# Antibody Fv variants against a bacterial RNA-binding S4 domain-containing protein

Target, a bacterial RNA-binding S4 domain-containing protein: MPESGKSFNFEKTVPMRTFTLSGYPYIQLNQLMKLLGLAETGGEANLEITSGHVKVNGQVELQKRKKLFPGDRVDFNSETIIIAGE

Starting Fv, with VH and VL each numbered sequentially: VH: EVQLVQSGAEVKKPGESLKISCKGSGYTSTDYQYGWVRQMPGKGLEWMGLIDLGNSYTEYSPSFQGQVTISADKSITTAYLQWSSLKASDTAMYYCARLEGSSDDTFESWGQGTLVTVSS VL: DIVMTQTPLSSPVTLGQPASISCRSSQSLRGFLGKTYLSWLQQRPGQPPRLLIYEASKRFSGVPDRFSGSGAGTDFTLKISRVEAEDVGVYYCMQGLEDPFTFGGGTKVEIK

Predicted structure:
Amino acid sequence: MPESGKSFNFEKTVPMRTFTLSGYPYIQLNQLMKLLGLAETGGEANLEITSGHVKVNGQVELQKRKKLFPGDRVDFNSETIIIAGE
Amino acid sequence: EVQLVQSGAEVKKPGESLKISCKGSGYTSTDYQYGWVRQMPGKGLEWMGLIDLGNSYTEYSPSFQGQVTISADKSITTAYLQWSSLKASDTAMYYCARLEGSSDDTFESWGQGTLVTVSS
Amino acid sequence: DIVMTQTPLSSPVTLGQPASISCRSSQSLRGFLGKTYLSWLQQRPGQPPRLLIYEASKRFSGVPDRFSGSGAGTDFTLKISRVEAEDVGVYYCMQGLEDPFTFGGGTKVEIK
């Protein structure tokens, strides 16, 4: 129990991951989802995006090939991915 | 079997409007993206843009942004290409193609083409 | 925009002889997943384009095995091992990595 007199606060348990571009200037959203295993196939990644289930920087993203740059945030299925340079 | 059937050839005068269509059949899903490709007489292929039939998301090649309107009617699996005021330089063959492959990056299915002739 | 440059512009070929078409992109067509976003299309006279090769080297269903694609990065080649009369037409490379998608200028294959 982290604090006396309070119930558990589950809002801060959202997993966060960092994806490093490793010399690329960006990665496309659908490529990121497949590379990180957030979707098993390219078709699954595309469907999740076009169905409105993926957010980029807090907004629903419908563009399958959305370019993601350092500092961008992707949210999907209770996961958060932060894009980092290199 | 997937088929893309385009509307018939058009002969128009400069300044007239036009809307041509591409109807998909042979499948039940509307989650595909449809692209439009221009081929001017004797010339190569030019990408114009696309529409996602499922959510109406559109993209335009910079060369065609503001020059045409791409739209769709999901209920009849049909994409459209539209001009508000045709120019003689719009004379071309126009193809639709369904984007396929793991990243919607290949053109496995093509319509038969719609010839648009604009002359005074 | 990714610029796609094809050579030659025209390739007159004797029946039964090979043809080779080059395509060069202004940047690598390899994505993060190792996929190469290069396709080859064939347009026979009076017909719409049709897909021949995708992912640089994979033949699309129904394409004869005399067509082969090769290359990686920025340099790609389409080969026809023995040209037949029905192979007359214009061949285009196309990149599907980045919007806007772009095509090479085309290579006309004809029988001499």
């Amino acid at each position: 129990m982290p604090e006396s007199g309070k119930s558990f606060n589950f809002e801060k348990t959202v997993p966060m991951r960092t994806f490093t571009l490793s010399g690329y200037p960006y990665i496309q959203l659908n490529q990121l989802m497949k590379l990180l295993g957030l979707a098993e196939t390219g078709g699954e990644a595309n469907l999740e995006i076009t169905s409105g289930h993926v957010k980029v920087n807090g907004q629903v993203e419908l563009q399958k090939r959305k370019k993601l740059f350092p500092g961008d945030r992707v949210d999907f299925n209770s996961e958060t991915i932060i894009i980092a340079g290199e | 079997e997937v088929q893309l059937v385009q509307s018939g050839a058009e002969v128009k005068k400069p300044g007239e409007s036009l809307k041509i269509s591409c109807k998909g059949s042979g499948y039940t899903s509307t989650d595909y993206q449809y692209g439009w490709v221009r081929q001017m007489p004797g010339k190569g292929l030019e990408w114009m843009g696309l529409i996602d039939l499922g959510n109406s998301y559109t993209e335009y090649s910079p060369s065609f942004q503001g020059q045409v309107t791409i739209s769709a009617d999901k209920s009849i699996t049909t994409a459209y290409l539209q001009w508000s005021s045709l120019k003689a330089s719009d004379t071309a063959m126009y193809y639709c193609a369904r984007l396929e492959g793991s990243s919607d990056d290949t053109f496995e299915s093509w319509g038969q083409g719609t010839l648009v002739t604009v002359s005074s | 925009d990714i610029v796609m440059t094809q050579t030659p512009l025209s390739s007159p070929v004797t029946l039964g002889q090979p043809a080779s078409i080059s395509c060069r992109s202004s940047q690598s067509l390899r994505g993060f997943l190792g996929k190469t976003y290069l396709s080859w299309l064939q347009q026979r006279p009076g017909q719409p384009p049709r897909l021949l090769i995708y992912e640089a080297s994979k033949r699309f269903s129904g394409v004869p095995d005399r067509f082969s694609g090769s290359g990686a990065g920025t340099d790609f080649t389409l080969k026809i091992s023995r040209v037949e009369a029905e192979d007359v037409g214009v061949y285009y490379c196309m990149q599907g990595l980045e919007d806007p998608f772009t095509f090479g200028g085309g290579t006309k294959v004809e029988i001499k």

Every structure and binding outcome described here was computed rather than measured.

## 1. VL Tyr37 to Leu and VL Asp99 to Trp

VL Tyr37 in CDR-L1 hydrogen-bonded to target Gln31, and VL Asp99 in CDR-L3 formed a salt bridge with target Arg65. The double mutant was a poorer predicted binder than the start, which remained the running best. It could not be placed reliably on the target, so no new contacts were available to explain the loss.

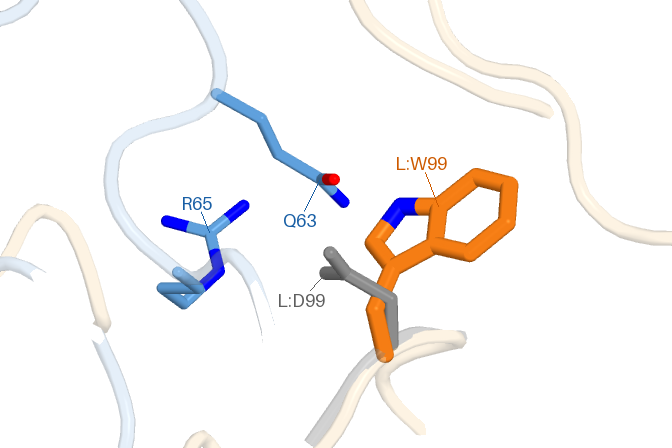
VL Asp99 (gray) to Trp (orange), overlaid on the earlier pose, with target Gln63 and Arg65 (blue). Only one of the repeated predictions is pictured each time, with dashes for its possible hydrogen bonds; a bond that most other predictions lack is treated as absent in the text.

## 2. VH Ser103 to Asp

VH Ser103 in CDR-H3 hydrogen-bonded through its backbone to target Arg65. The replacement brought a predicted gain and became the running best. Asp kept that bond, and the VL Phe32 backbone gained one to target Gln31. The added negative charge may have suited this lysine- and arginine-bearing surface, although no new salt bridge appeared.

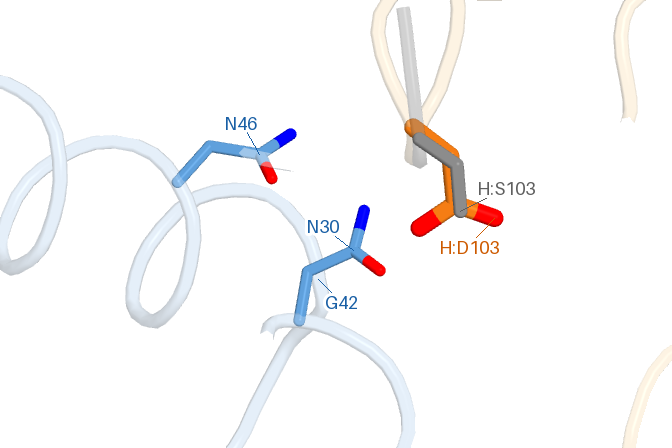
VH Ser103 to Asp, with target Asn30, Gly42 and Asn46.

## 3. VH Gln33 to Asn

In CDR-H1, VH Gln33 rested against target Lys64. The mutant was inferior to the running best by the score. Asn hydrogen-bonded to Lys64, while bonds elsewhere rearranged: target Arg65 exchanged the backbone of VH Asp104 for those of VL Gly96 and Leu97, and bonds to target Gln31 and Gln63 disappeared. The shorter side chain may have shifted the fit unfavorably.

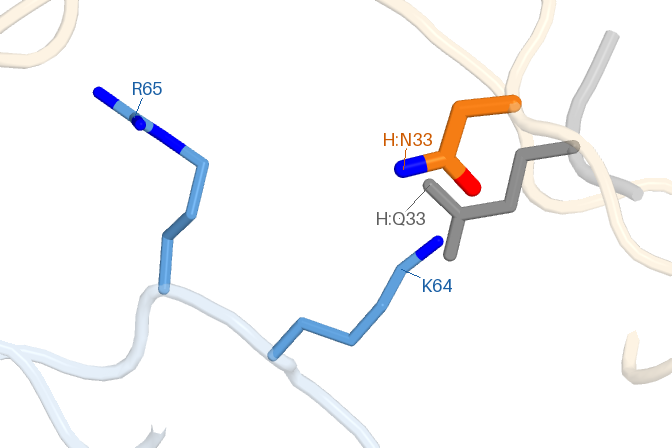
VH Gln33 to Asn, with target Lys64 and Arg65.

## 4. VH Asp103 to Tyr

VH Asp103 held target Arg65 through a backbone hydrogen bond. Tyr in its place gave a predicted loss. The ring lay against target Asn30, Gln31 and Gly42, but this packing apparently did not make up for the missing backbone bond and negative charge.

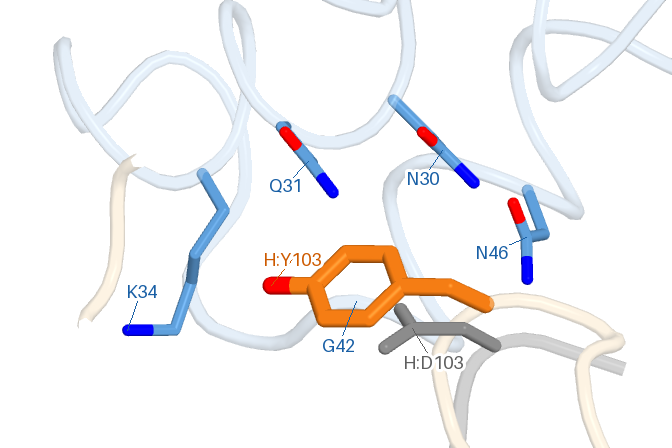
VH Asp103 to Tyr, with target Asn30, Gln31, Lys34, Gly42 and Asn46.

## 5. VH Asp104 to Gln

VH Asp104 in CDR-H3 lay against target Lys64 in a salt bridge, and its backbone bonded to target Arg65. Predicted binding was about unchanged, and the running best stood. Gln kept the backbone bond and hydrogen-bonded to Lys64. Among other new contacts, VH Asp52 formed a salt bridge with that lysine, perhaps compensating for the lost one.

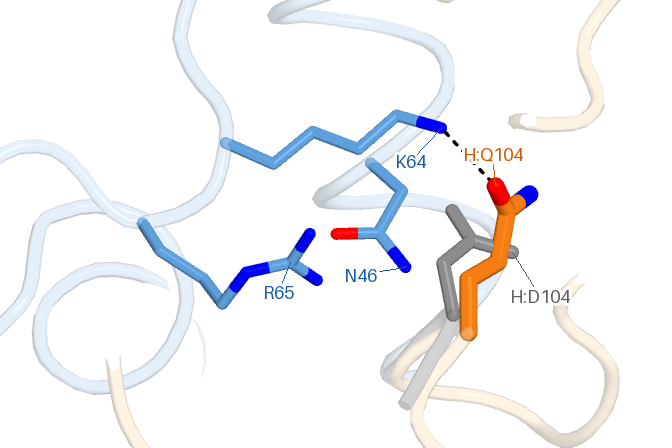
VH Asp104 to Gln, with target Asn46, Lys64 and Arg65.

## 6. VL Gly96 to Asp and VL Asp99 to Leu

In CDR-L3, VL Gly96 only grazed target Arg65, whereas VL Asp99 packed against it, paired with its charge and hydrogen-bonded to target Gln63. Together the replacements made a poorer predicted binder. Leu had no consistent target contact, and the new Asp hardly reached Arg65. The relocated acid seemingly could not stand in for the original, though neither replacement was tested alone.

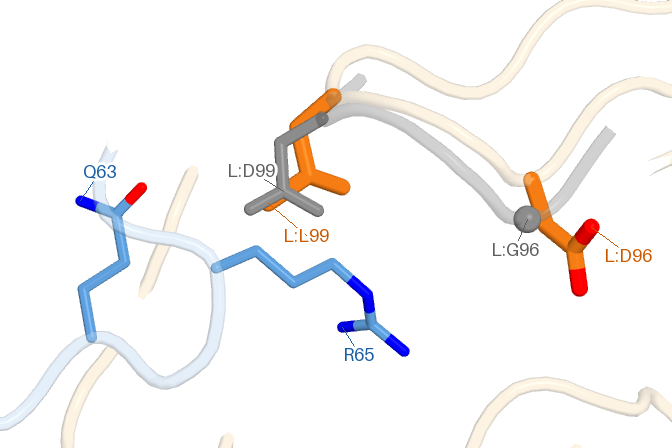
VL Gly96 to Asp and VL Asp99 to Leu, with target Gln63 and Arg65.

## 7. VH Asp104 to Tyr

VH Asp104, the salt-bridge partner of target Lys64, was exchanged for an aromatic residue. By the score, this mutant was inferior. Tyr packed against target Asn46 and Lys64 and kept the backbone bond to Arg65. Unlike Asp or Gln, it made no polar bond to the lysine, which may explain the difference.

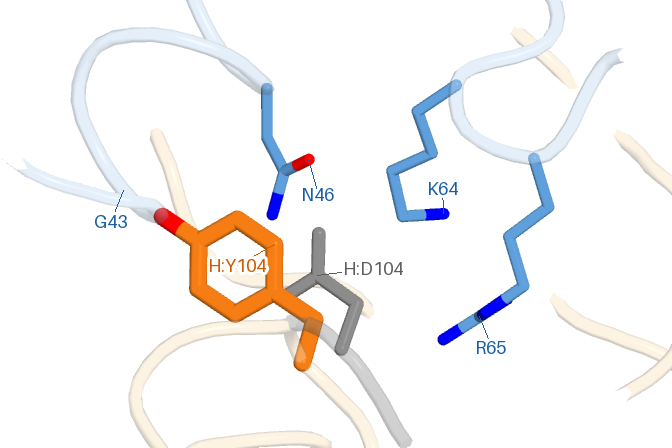
VH Asp104 to Tyr, with target Gly43, Asn46, Lys64 and Arg65.

## 8. VH Asp104 to Ser

A small hydroxyl side chain replaced the VH Asp104 carboxylate that paired with target Lys64. The mutant was about level with the running best by the score and was not carried forward. Ser hydrogen-bonded to Lys64 and retained the backbone bond to target Arg65, suggesting that a neutral polar contact sufficed here.

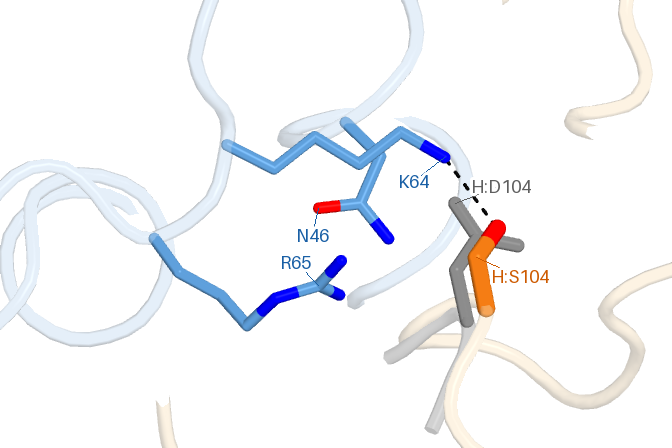
VH Asp104 to Ser, with target Asn46, Lys64 and Arg65.

## 9. VL Asp99 to Gln

VL Asp99 engaged both Gln63 and Arg65 of the target. A predicted loss followed its replacement. Gln preserved the hydrogen bond to Gln63 but gave up the packing and salt bridge with Arg65, and VL Phe32 lost its bond to target Gln31. Polarity without charge appeared insufficient at this position.

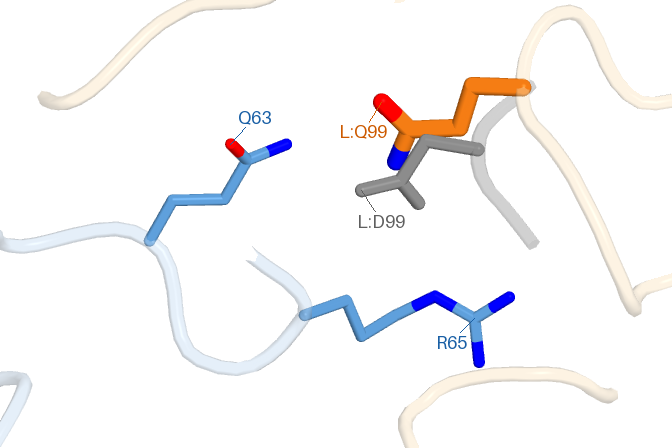
VL Asp99 to Gln, with target Gln63 and Arg65.

## 10. VH Asp104 to Ser and VL Asp99 to Thr

These two acids formed salt bridges with target Lys64 and Arg65, respectively. Replacing both produced a poorer predicted binder. Ser made no lasting target contact, Thr only brushed target Gln63, and Arg65 lost the VH Asp103 backbone while pairing with VH Asp105. Because Ser alone had been tolerated, the loss probably came from Thr or from the combination.

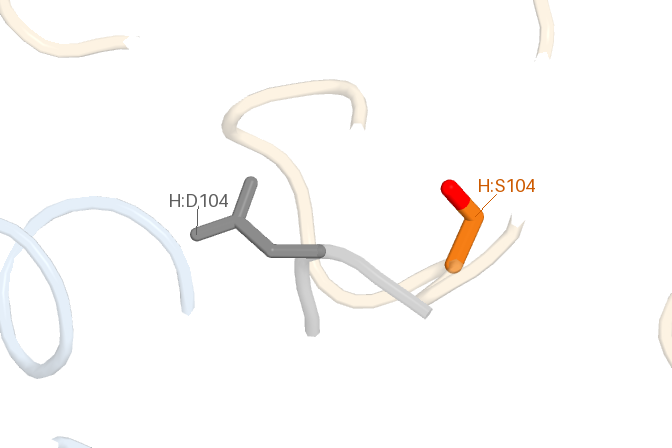
VH Asp104 to Ser, with the earlier binder overlaid on the new pose and no target residue near enough to draw.

## 11. VL Asp99 to Ile

A branched hydrocarbon replaced the VL Asp99 side chain that bonded to target Gln63 and Arg65. The mutant proved inferior by the score. Ile made only glancing contact with Arg65, again consistent with a need for negative charge here.

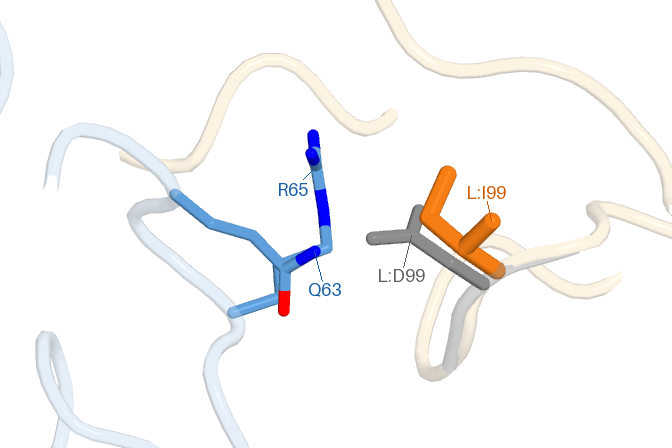
VL Asp99 to Ile, with target Gln63 and Arg65.

## 12. VH Leu50 to Glu and VH Gly54 to Ile

In CDR-H2, VH Leu50 scarcely reached target Arg65, and VH Gly54 had no regular target contact. This mutant was a better predicted binder and became the running best. Glu formed salt bridges with target Lys64 and Arg65, and Ile packed against target Leu47. Hydrogen bonds to target Thr50 and Lys64 appeared, while CDR-H3 lost two backbone bonds. Charge pairing and hydrophobic contact could both have helped, but their contributions were not separated.

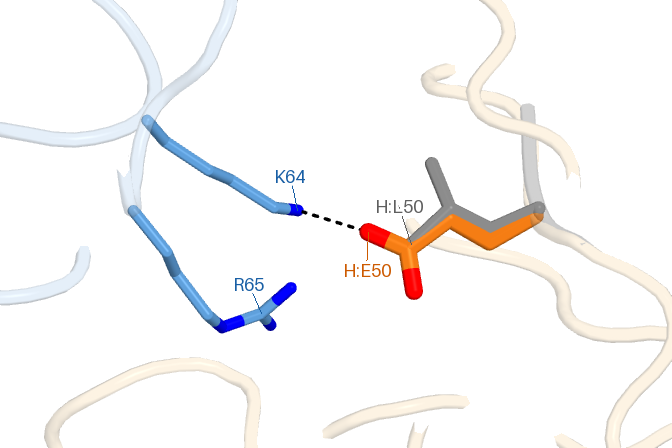
VH Leu50 to Glu, with target Lys64 and Arg65 and the earlier binder overlaid on the new pose.

## 13. VL Gly31 to Asn

VL Gly31 in CDR-L1 lightly touched target Gln31. The replacement resulted in a predicted loss. Asn hydrogen-bonded to Gln31, but the neighboring VL Phe32 backbone lost its bond to the same residue. The loop may have benefited from the conformational freedom of glycine.

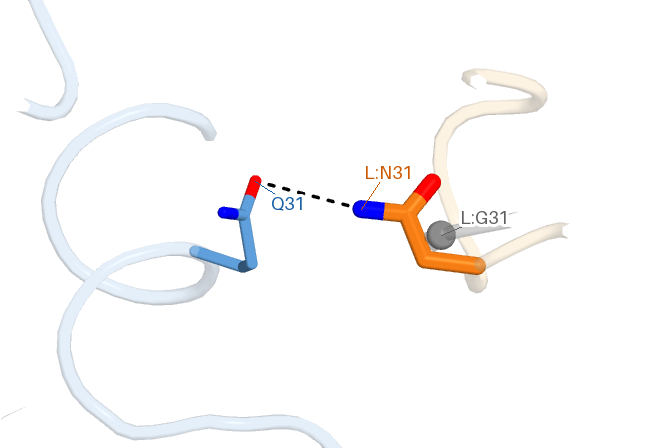
VL Gly31 to Asn, with target Gln31.

## 14. VH Asp52 to Tyr

VH Asp52 in CDR-H2 hydrogen-bonded to target Thr50. The mutant was superior by the score and took over as the running best. Tyr packed against target Asn46, Leu47 and Thr50, and bonds returned between VH Asp103 and target Arg65 and between VL Tyr37 and target Gln31. These gains apparently outweighed VH Glu50 losing its bridge to Arg65 and VH Ile54 losing its contact with Leu47.

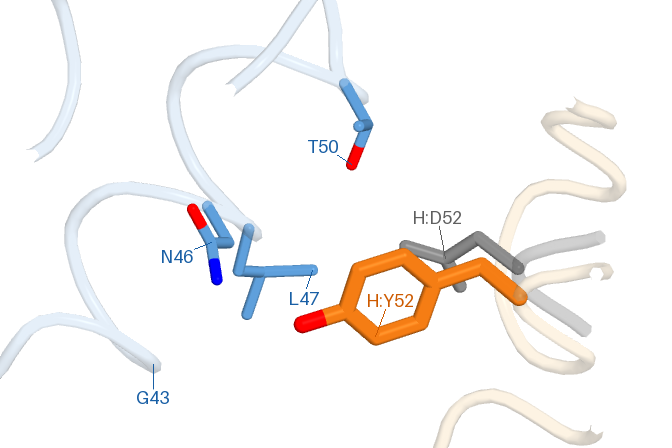
VH Asp52 to Tyr, with target Gly43, Asn46, Leu47 and Thr50.

## 15. VL Tyr37 to Phe

VL Tyr37 hydrogen-bonded to target Gln31. Removing its hydroxyl gave a predicted gain, and the mutant became the running best. Phe only skimmed Gln31, which also lost its bond to the VL Phe32 backbone but gained one to VH Asp103. The replacement may have freed the glutamine for a more favorable partner.

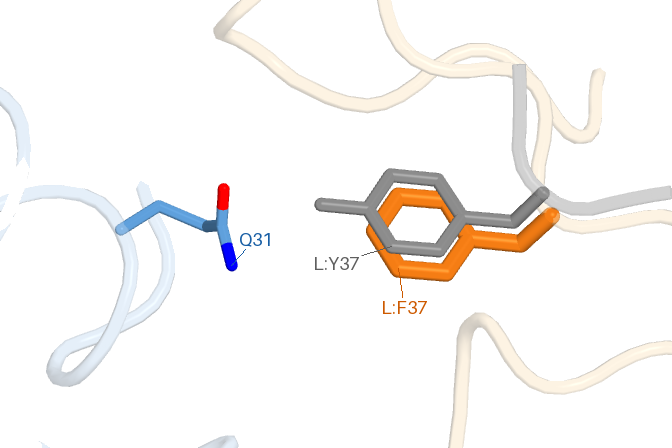
VL Tyr37 to Phe, with target Gln31.

## 16. VL Leu33 to Thr and VL Phe101 to Glu

VL Leu33 in CDR-L1 sat against target Lys34 and Leu35, and VL Phe101 in CDR-L3 against target Arg65. The double mutant was a poorer predicted binder. Glu formed a salt bridge with Arg65, but Thr made only marginal contacts, and VH Asp103 lost its bonds to target Gln31 and Arg65. Lost packing may have cost more than the new charge pair returned, though neither replacement was isolated.

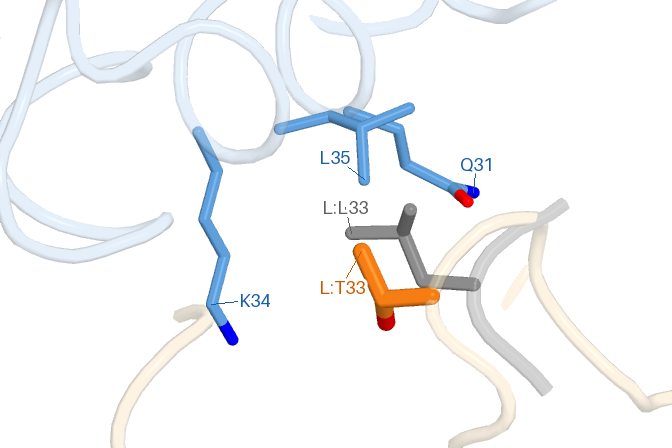
VL Leu33 to Thr, with target Gln31, Lys34 and Leu35.

## 17. VH Asp31 to Leu

VH Asp31 in CDR-H1 made slight contact with target Leu47. The replacement left predicted binding essentially the same and was not kept. Leu found no stable partner, probably because this position lay at the rim of the interface.

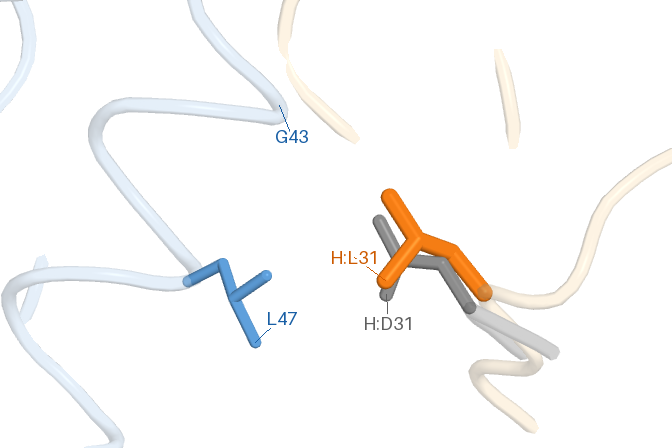
VH Asp31 to Leu, with target Gly43 and Leu47.

## The overall best design

Mutant 15 was the best overall, a far better predicted binder than the start, with a confidently modelled interface. It carried VH Leu50 to Glu, Asp52 to Tyr, Gly54 to Ile and Ser103 to Asp, together with VL Tyr37 to Phe.

Final sequence: VH: EVQLVQSGAEVKKPGESLKISCKGSGYTSTDYQYGWVRQMPGKGLEWMGEIYLINSYTEYSPSFQGQVTISADKSITTAYLQWSSLKASDTAMYYCARLEGSDDDTFESWGQGTLVTVSS VL: DIVMTQTPLSSPVTLGQPASISCRSSQSLRGFLGKTFLSWLQQRPGQPPRLLIYEASKRFSGVPDRFSGSGAGTDFTLKISRVEAEDVGVYYCMQGLEDPFTFGGGTKVEIK

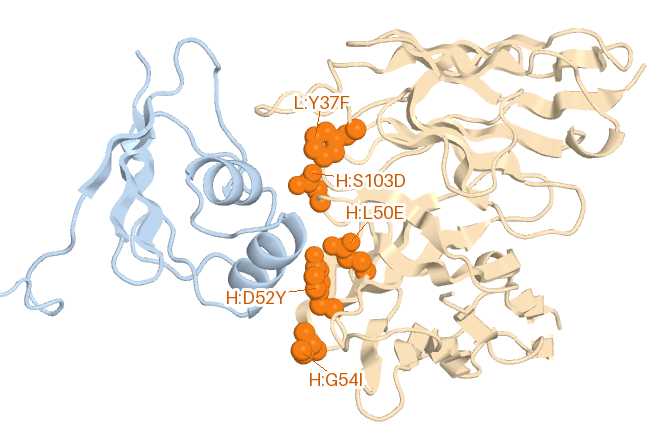
The final complex, with the target pale blue, the binder pale orange and side chains differing from the start as orange spheres.

## What the predictions favored

The predictions favored acids facing the target's basic residues. In the final model, VH Glu50 and Glu59 paired with target Lys64, VH Asp103 with Lys34, VL Glu98 with Lys67, and VL Asp99 with Arg65. Every mutant lacking VL Asp99 was a poorer predicted binder, whereas VH position 104 accepted neutral, polar Gln or Ser.

Around these charges, the models favored aromatic and hydrophobic packing. VL Phe32 lay against target Phe19, Tyr24, Ile27 and Leu35, VL Leu33 against Lys34 and Leu35, and VL Phe101 against Arg65. VH Tyr52 and Tyr57 covered target Thr50, to which VH Asn55 also hydrogen-bonded. At VL position 37, Phe was preferred to Tyr.

The predictions argued against removing the acid at VL position 99, placing Tyr at VH position 103 or 104, and putting Asn at VH position 33 or VL position 31. They also disfavored making VL Leu33 and Phe101 polar together, even though that added a salt bridge.